# Mutating an antibody Fv against a Pseudomonas DUF3077 domain-containing protein

Target, the DUF3077 domain-containing protein: MTTPSWNSLLPGHQSMKTMSADELGAVEQASGDYLAVLANGISGIGHMLACTASNSETGISSSAVTDIGWMLESLGVLISNLSDTRNSADFLLTEVKVGE

Starting Fv, with its heavy (H:) and light (L:) chains each numbered sequentially: VH: DVQLQESGPSLVKPSQTLSLTCSVTGDSKTRGSWSWIRKFPGNRLEYMGYVNYDGDTYYNPSLKSRISITRDTSKNQYYLDLNSVTTEDTATYYCANLRREYWGQGTLVTVSA VL: DIVLTQSPATLSVTPGNSVSLSCRASQSVERKLHWYQQKSHESPRLLIKYVSQSLSGIPSRFRGRGRGTRFRLSINSVETEDFGMYFCQQGKELPWTFGGGTKLEIK

A model of the two together, with the target as the first chain:
């Protein structure tokens, strides 16, 4: 059994070919919004890790670091896939106006 | 499974109007724009214009006074009219939905006296 | 109009070798640069959109890179089915424009 990936959970280029302009606009907007949230979140996690690592009075367990590491790896893949999804929606919207 | 087929005359005399039809068959619920592109002898490609699902058109300014792109949604057909042709309009003409990667086979139109 | 200049006009290559095709834009097209392949007696086929995003079914030996005004298409280990014309196309502003093409032919 293969491990599910972010790519299998997001609309692909082929499935998006049949979407309406409104649906493609929604995909483009949502993908862009989530990319911004993820970028800010990763920055926040990085700040917290730097603060925790600098504090000699508090420790972070190696299992917690490992868990965060796996999460960040998975989020990196998600960011890549969301960027591709947004670009595909934008590509398919070319020559079509979407309402705001 | 969308298929596009260009049809029309293969020979047109100078000063006449070149008229081509693009027939779309298969699952024709695809949205977006339907474009005309031509390929000149020597392999130069020129984007001519489009008509989209809502009926809006765009024409390349280099052709603006001569070109008309229209549609008949009941027949799922798209039309190119190019007025006042010269021998420089000799090319292979394609209809396409560029962003959904549907292309017709192309039709060669020769303009000569 | 944005002018796209492709070089070289012709590339002769022995199958198995790798090649790189160049496309230069007269002004920035950001990453809105796409690559098409056209074999003899066929319609153009979109290979790569937005510089580097391959379409479904495109072999991984095709890779694009670049941004702004300078772009390249690489084909690693050219196969006999790869011979034909390659065009870049900008999607930054209408009218869409194509490069003059690079012919990939057997050496």
């Amino acid at each position: 059994m293969t491990t599910p990936s972010w790519n299998s959970l997001l609309p692909g280029h082929q499935s998006m070919k049949t979407m309406s302009a409104d649906e493609l606009g929604a995909v483009e907007q949502a993908s862009g919004d989530y990319l911004a949230v993820l970028a800010n979140g990763i920055s926040g996690i990085g700040h917290m890790l730097a603060c925790t690592a600098s504090n000699s009075e508090t420790g972070i367990s190696s299992s917690a670091v490992t868990d965060i590491g796996w999460m960040l790896e998975s989020l990196g893949v998600l960011i890549s896939n969301l960027s591709d999804t947004r670009n595909s929606a934008d590509f398919l919207l070319t020559e079509v106006k979407v309402g705001e | 499974d969308v298929q596009l087929q260009e049809s029309g005359p293969s020979l047109v005399k100078p000063s006449q109007t070149l008229s081509l039809t693009c027939s779309v068959t298969g699952d024709s619920k695809t949205r977006g724009s339907w474009s005309w592109i031509r390929k000149f002898p020597g392999n130069r490609l020129e984007y001519m214009g489009y008509v989209n699902y809502d009926g809006d058109t765009y024409y390349n300014p280099s052709l603006k006074s001569r070109i008309s792109i229209t549609r008949d949604t009941s027949k799922n057909q798209y039309y190119l009219d190019l007025n006042s042709v010269t021998t420089e309009d000799t090319a292979t003409y394609y209809c396409a939905n560029l962003r959904r990667e549907y292309w017709g086979q192309g039709t060669l139109v020769t303009v000569s006296a | 109009d944005i002018v796209l200049t492709q070089s070289p006009a012709t590339l002769s290559v022995t199958p198995g070798n790798s090649v790189s095709l160049s496309c230069r834009a007269s002004q920035s097209v950001e990453r809105k640069l796409h690559w098409y392949q056209q074999k003899s007696h066929e319609s153009p086929r979109l290979l790569i959109k937005y510089v580097s995003q391959s379409l479904s079914g495109i072999p991984s030996r095709f890779r694009g890179r670049g941004r702004g005004t300078r772009f390249r298409l690489s084909i690693n280990s050219v196969e006999t089915e790869d011979f034909g014309m390659y065009f870049c196309q900008q999607g930054k502003e209408l009218p869409w424009t194509f490069g003059g093409g690079t012919k990939l032919e057997i050496k």

All structures and changes in binding described here were predicted by computation, not measured.

## CDR-L2 and the target helix around N87

The L:Q53L variant's predicted affinity for the target was lower than that of the starting design. L:Q53, in CDR-L2, had rested against the target's N87, and with leucine there the complex could not be modelled reliably. A polar amide may suit this polar neighbour better than a hydrocarbon side chain does.

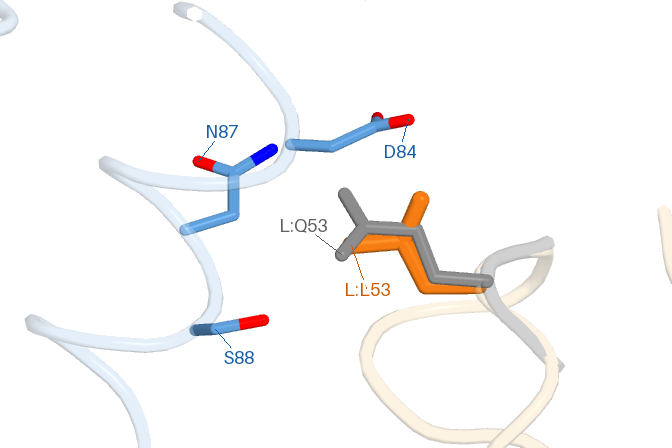
L:Q53L near target D84, N87 and S88, with the old side chain in gray, the new one in orange and target residues in blue. Only one of the repeated predictions is pictured each time, with dashes for its possible hydrogen bonds; the text goes by what most predictions agree on, which may be fewer bonds.

The combination H:G32R+H:R100K+L:L55F was classed as affinity-reducing in the prediction. In CDR-H3, H:R100 had lain against target K17 and L92 and hydrogen-bonded to both. H:G32 in CDR-H1 had only grazed target V96, while L:L55 in CDR-L2 had leaned on target H13. The variant had no dependable binding position, and the loss could not be assigned to any one mutation.

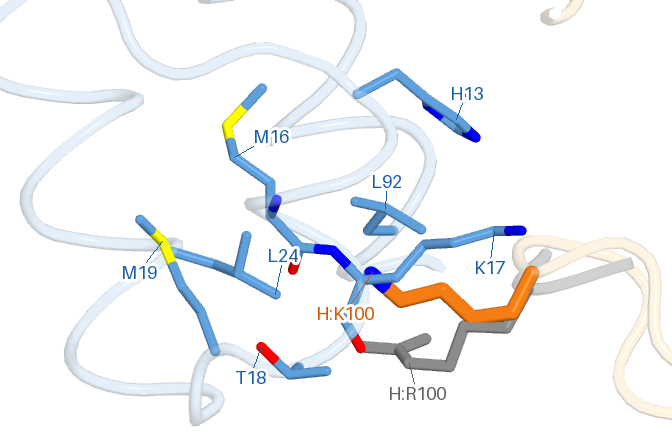
H:R100K, laid onto the earlier design's pose, near target K17, M19 and L92.

L:Y50S yielded a binder predicted to be about equivalent to the starting design, which was kept. This CDR-L2 tyrosine had covered target N87 and F91 and hydrogen-bonded to D90. Serine hardly reached the target, and H:R99 also lost touch with target L92. That so much contact could go at no clear cost suggested that the tyrosine contributed less than its appearance implied.

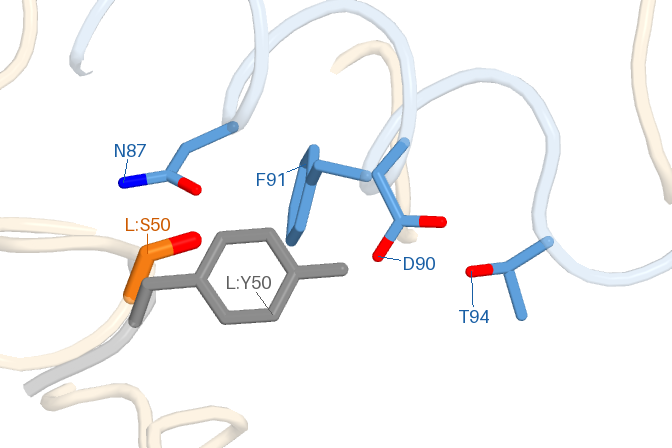
L:Y50S near target N87, D90 and F91.

## CDR-H3 and the target stretch from F91 to E95

When H:L98K+H:R99M+H:R100E was set against the starting design, its modelled binding was inferior. Of these CDR-H3 residues, H:L98 had just brushed target E95, H:R99 had lain across F91, L92 and T94, and H:R100 had held K17 and L92. No trustworthy complex emerged. Rearranging the loop's charges so extensively may have disrupted it, but the three effects could not be separated.

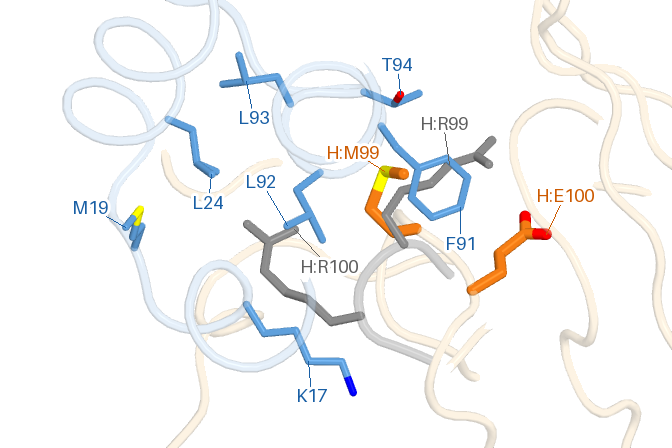
H:R99M+H:R100E, laid onto the earlier design's pose, near target K17, F91, L92 and T94.

The H:S35L variant's affinity was estimated to be lower than that of the starting design. The small CDR-H1 serine had sat at the edge of contact with target E95, and the leucine variant could not be placed with confidence. One plausible reading was that a bulky, nonpolar group crowded the space around the glutamate.

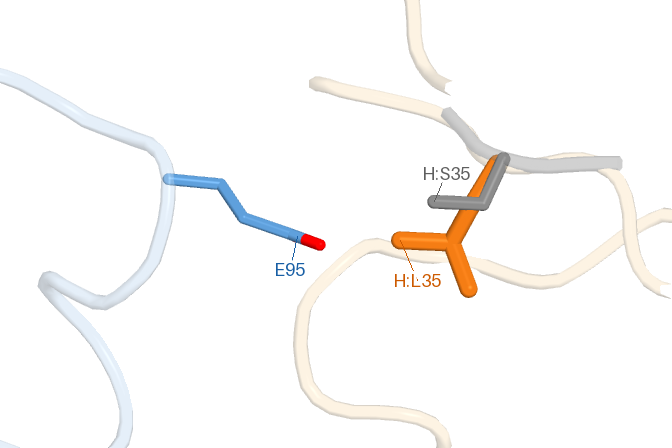
H:S35L, laid onto the earlier design's pose, near target E95.

Carrying H:R99Y, the binder was predicted to bind better, and it replaced the starting design as the best design so far. Arginine had contacted target F91, L92 and T94; tyrosine kept F91 and T94 and exchanged L92 for E95. The gain came even though H:R31 drew away from target S20 and H:R100 lay less closely against K17. A rigid aromatic ring probably fitted beside the target's phenylalanine better than a flexible, charged chain.

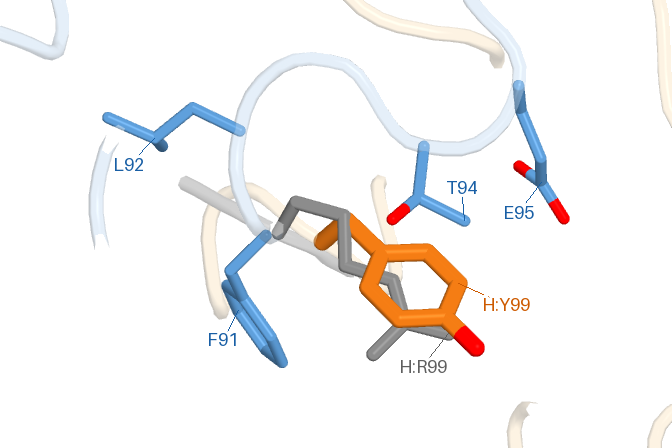
H:R99Y near target F91, L92, T94 and E95.

With H:R100L+L:Q53E+L:W96F, computed affinity appeared lower than that of the best design so far. Leucine could not reproduce the side-chain hydrogen bond from H:R100 to the backbone of target L92. Phenylalanine lacked the ring NH with which L:W96, in CDR-L3, had bonded to target E95, and L:Q53E placed a charge beside target N87. Any of these might have mattered, and the model offered no reliable arrangement to distinguish them.

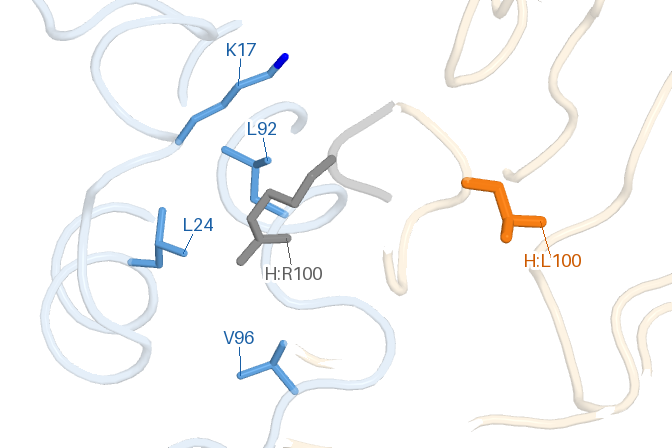
H:R100L, laid onto the earlier design's pose, near target K17, L24 and L92.

## The heavy-chain loops and the target's C-terminal loop

The prediction classed H:R31L as strongly affinity-reducing. In the best design so far, this CDR-H1 arginine made only glancing contact with target V96, yet the leucine variant had no well-defined placement. So marginal a contact did not explain so large a drop.

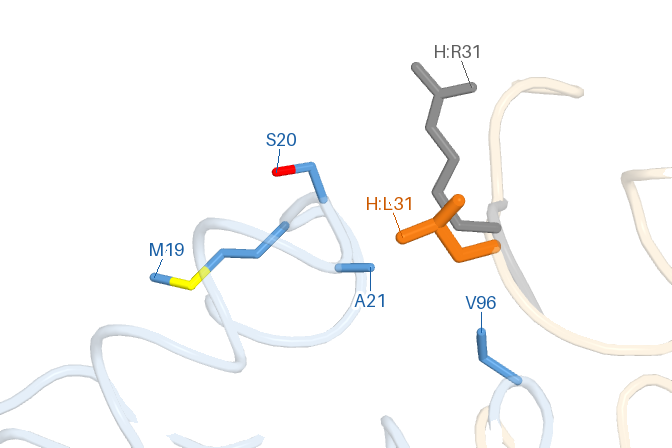
H:R31L near target S20, A21 and V96.

H:R31L+H:Y50N+L:S56E yielded a tighter predicted binder, and all three mutations were carried forward. This time H:L31 settled against target S20 and V96, a reasonable setting for a nonpolar side chain. In CDR-H2, H:Y50 had simply lain against target E95, whereas asparagine hydrogen-bonded to it. L:E56 in CDR-L2 skimmed target Q14, as the serine had.

Since H:R31L alone had fared so poorly, its effect apparently depended on the accompanying mutations. The improvement could be credited only to the set.

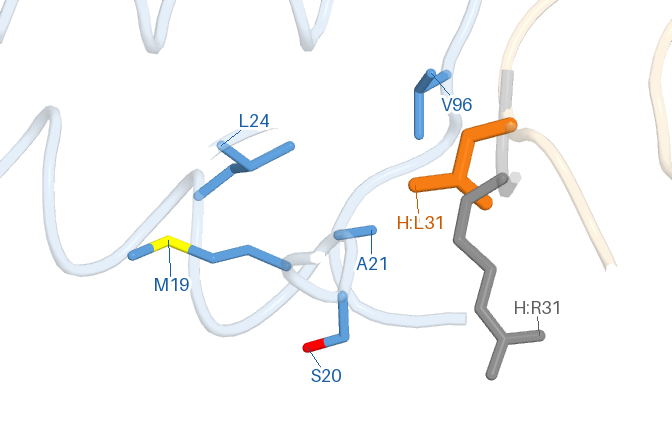
H:R31L near target M19, S20, A21 and V96.

Compared with this new best design, H:G32L showed inferior binding in the model. Glycine had lightly touched target E95 and V96. Leucine made fuller contact with V96, but the binder shifted. H:T30 reached target M19 and S20 and H:R100 gained a bond to the K17 backbone, while H:L31 left V96, H:Y47 lost its hydrogen bond to E95 and H:D54 lost its salt bridge to K97. The added bulk seemed to displace more useful contacts than it created.

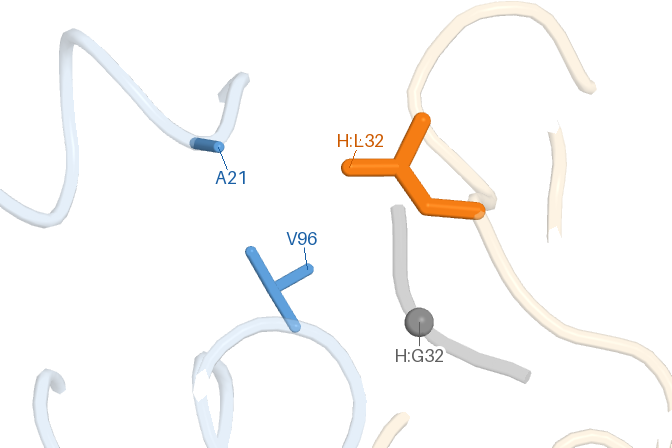
H:G32L near target A21 and V96, with the old binder laid onto the new pose.

The affinity of H:D56Y was estimated to fall below that of the best design so far. This CDR-H2 aspartate had formed a salt bridge with target K97; tyrosine rested against target G99 instead. The neighbouring bridge from H:D54 to K97 also disappeared, as did the contact of H:L31 with V96 and the hydrogen bond of H:E101 to target H13. New contacts from H:R100 and L:E56 did not compensate, suggesting that the target lysine was best met with negative charge.

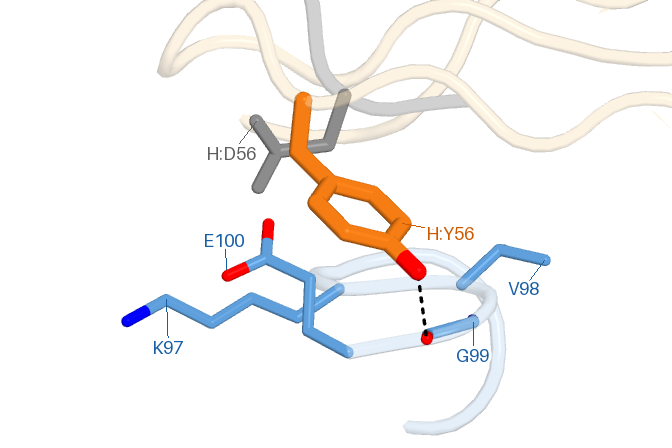
H:D56Y near target K97, V98 and G99.

Carrying H:Y99Q, the binder was expected to bind worse than the best design so far. Glutamine still touched target F91 and T94 but, like the original arginine, contacted L92 rather than E95. Its backbone bonded to target H13, and H:R100 engaged K17 more fully. Meanwhile, the links from H:L31 to V96, H:Y47 to E95 and H:D56 to K97 were lost. The result supported the idea that the aromatic ring helped seat the heavy chain.

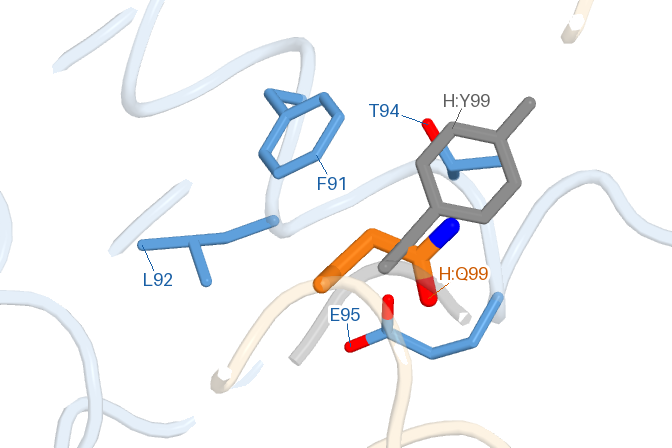
H:Y99Q near target F91, L92, T94 and E95.

## The surfaces around target F91 and E95

The L:K49F variant's predicted affinity was higher, making it the best design so far. This framework lysine, just before CDR-L2, had lain against target H13, S88 and F91 and hydrogen-bonded to H13 and S88. Phenylalanine gave up those bonds but kept the same neighbours. Elsewhere, H:R100 closed on target K17, H:E101 reached F91 and L:Q53 bonded to N87, although H:Y47 lost its bond to E95. A site flanked by histidine and phenylalanine rings probably accommodated another ring more readily than a charge.

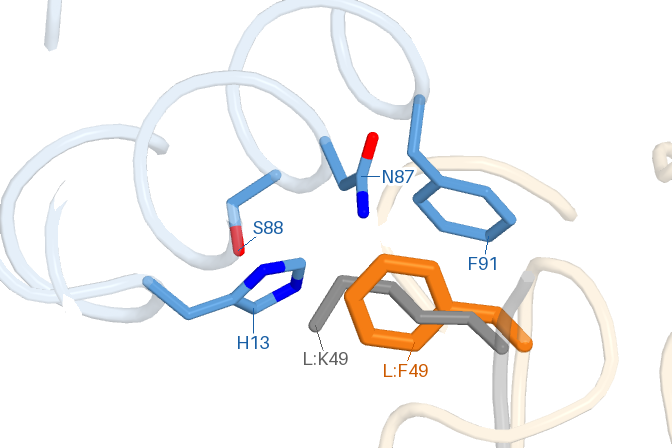
L:K49F near target H13, S88 and F91.

For H:N52F+H:R100L+L:F49K, the computed verdict was a large reduction in affinity. These mutations removed the CDR-H2 asparagine that had bonded to the backbone of target E95, took away the arginine bonded to the backbone of L92, and returned lysine to the site between H13 and F91. No convincing complex was obtained. The reversal at L:49 probably contributed, given the preceding design, but its share was unknown.

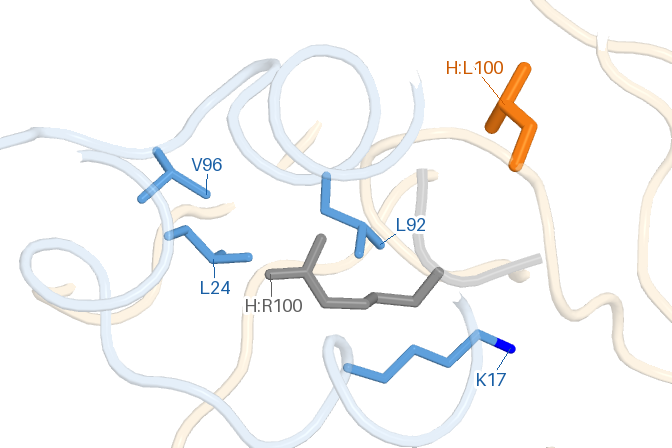
H:R100L, laid onto the earlier design's pose, near target K17, L92 and V96.

H:Y53F+H:Y99K+L:E56S yielded a much looser binder in the prediction. In CDR-H2, H:F53 stayed against target V96 but lacked the hydroxyl that had bonded to the K97 backbone. H:K99 still touched F91 and E95 and made hydrogen bonds to T94 and the F91 backbone, while L:S56 lost the glutamate's faint contact with target G12, H13 and Q14.

The binder also moved. H:R100 gained a salt bridge to target E95, H:S33 bonded to E95 through its backbone instead of its side chain, H:N52 lost its bond there, and H:L31 left V96. The new polar contacts evidently did not offset the losses, though no single mutation could be blamed.

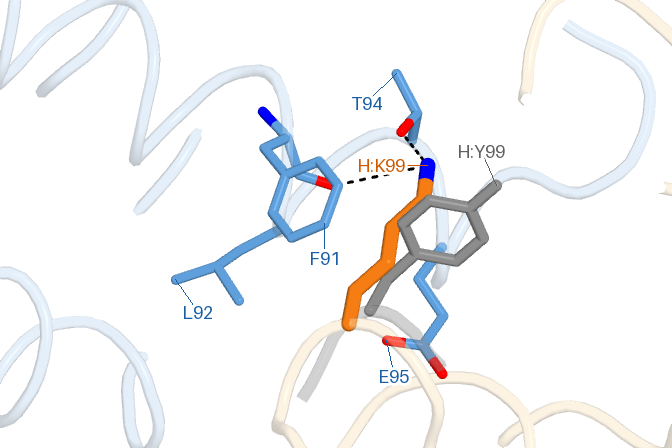
H:Y99K near target F91, L92, T94 and E95.

Set against the best design so far, H:N50K was essentially indistinguishable in predicted binding and was not kept. The asparagine by now only grazed target E95, whereas lysine lay against it and formed a salt bridge. However, H:N52 lost its bond to the E95 backbone and L:W96 lost contact with target T94. These losses, along with the cost of stripping water from two charges, may have cancelled the benefit.

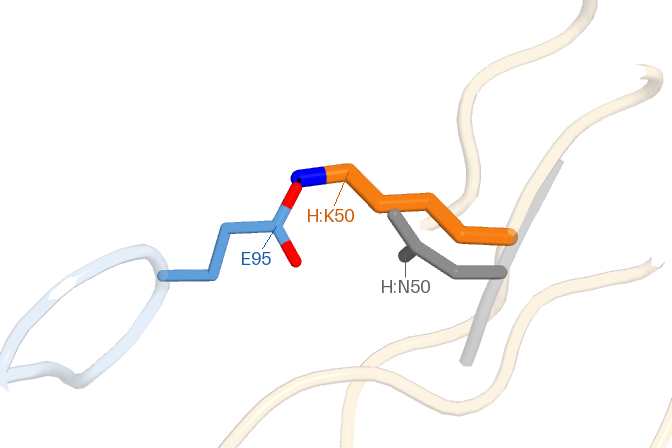
H:N50K near target E95.

The affinity of L:Y50H was estimated to be close to that of the best design so far, so tyrosine stayed. Histidine remained against target D90 and F91 and traded the hydrogen bond to D90 for one to the N87 backbone. Together with the earlier serine design, this suggested a tolerant position.

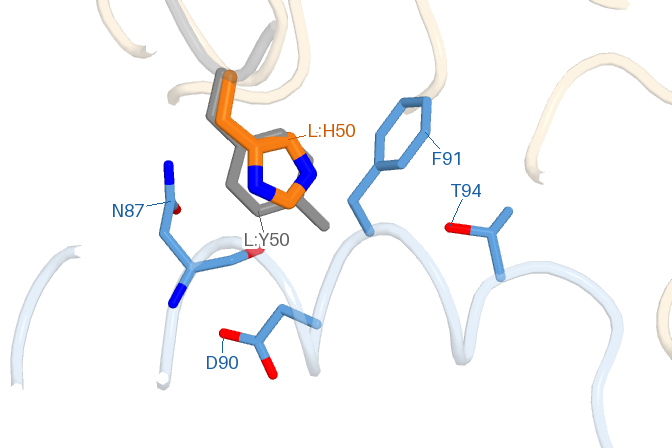
L:Y50H near target N87, D90 and F91.

## The interface as a whole

The best design overall carried H:R31L+H:Y50N+H:R99Y+L:K49F+L:S56E. It was predicted to bind far better than the starting design, and its interface was modelled with moderate confidence.

Final Fv: VH: DVQLQESGPSLVKPSQTLSLTCSVTGDSKTLGSWSWIRKFPGNRLEYMGNVNYDGDTYYNPSLKSRISITRDTSKNQYYLDLNSVTTEDTATYYCANLYREYWGQGTLVTVSA VL: DIVLTQSPATLSVTPGNSVSLSCRASQSVERKLHWYQQKSHESPRLLIFYVSQSLEGIPSRFRGRGRGTRFRLSINSVETEDFGMYFCQQGKELPWTFGGGTKLEIK

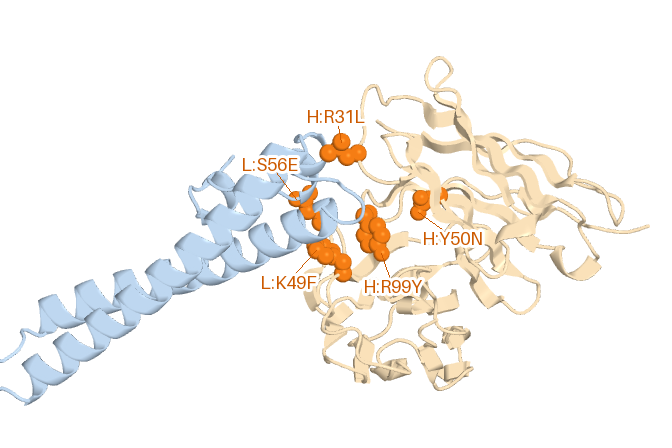
The whole final complex, with the target in pale blue, the binder in pale orange and the side chains that differ from the start as orange spheres.

The predictions favored aromatic side chains around target F91. Tyrosine at H:99 and phenylalanine at L:49 each improved predicted binding as a single mutation, joining L:H34 and L:L46 around that ring. Nearby, L:Y50 tolerated serine or histidine, whereas L:53, facing target N87, fared better as glutamine than as leucine.

Along the target's C-terminal loop, the favored design met E95 with hydrogen bonds from H:S33, H:N52 and L:W96, and an added salt bridge from H:50 brought no clear gain. Target V96 lay against H:Y53 and H:L31, the latter favored only in combination with H:Y50N+L:S56E. Target K97 was best served by the acidic pair H:D54 and H:D56.

At target H13, K17 and L92, the predictions favored keeping H:R100 and its acidic neighbour H:E101. Every design that replaced the arginine fared worse, though each carried other mutations, and the glutamate was never varied. The changes to avoid, on these predictions, were added bulk at H:32 or H:35, loss of the charge at H:56, and flexible polar side chains in place of the rings at H:99 and L:49.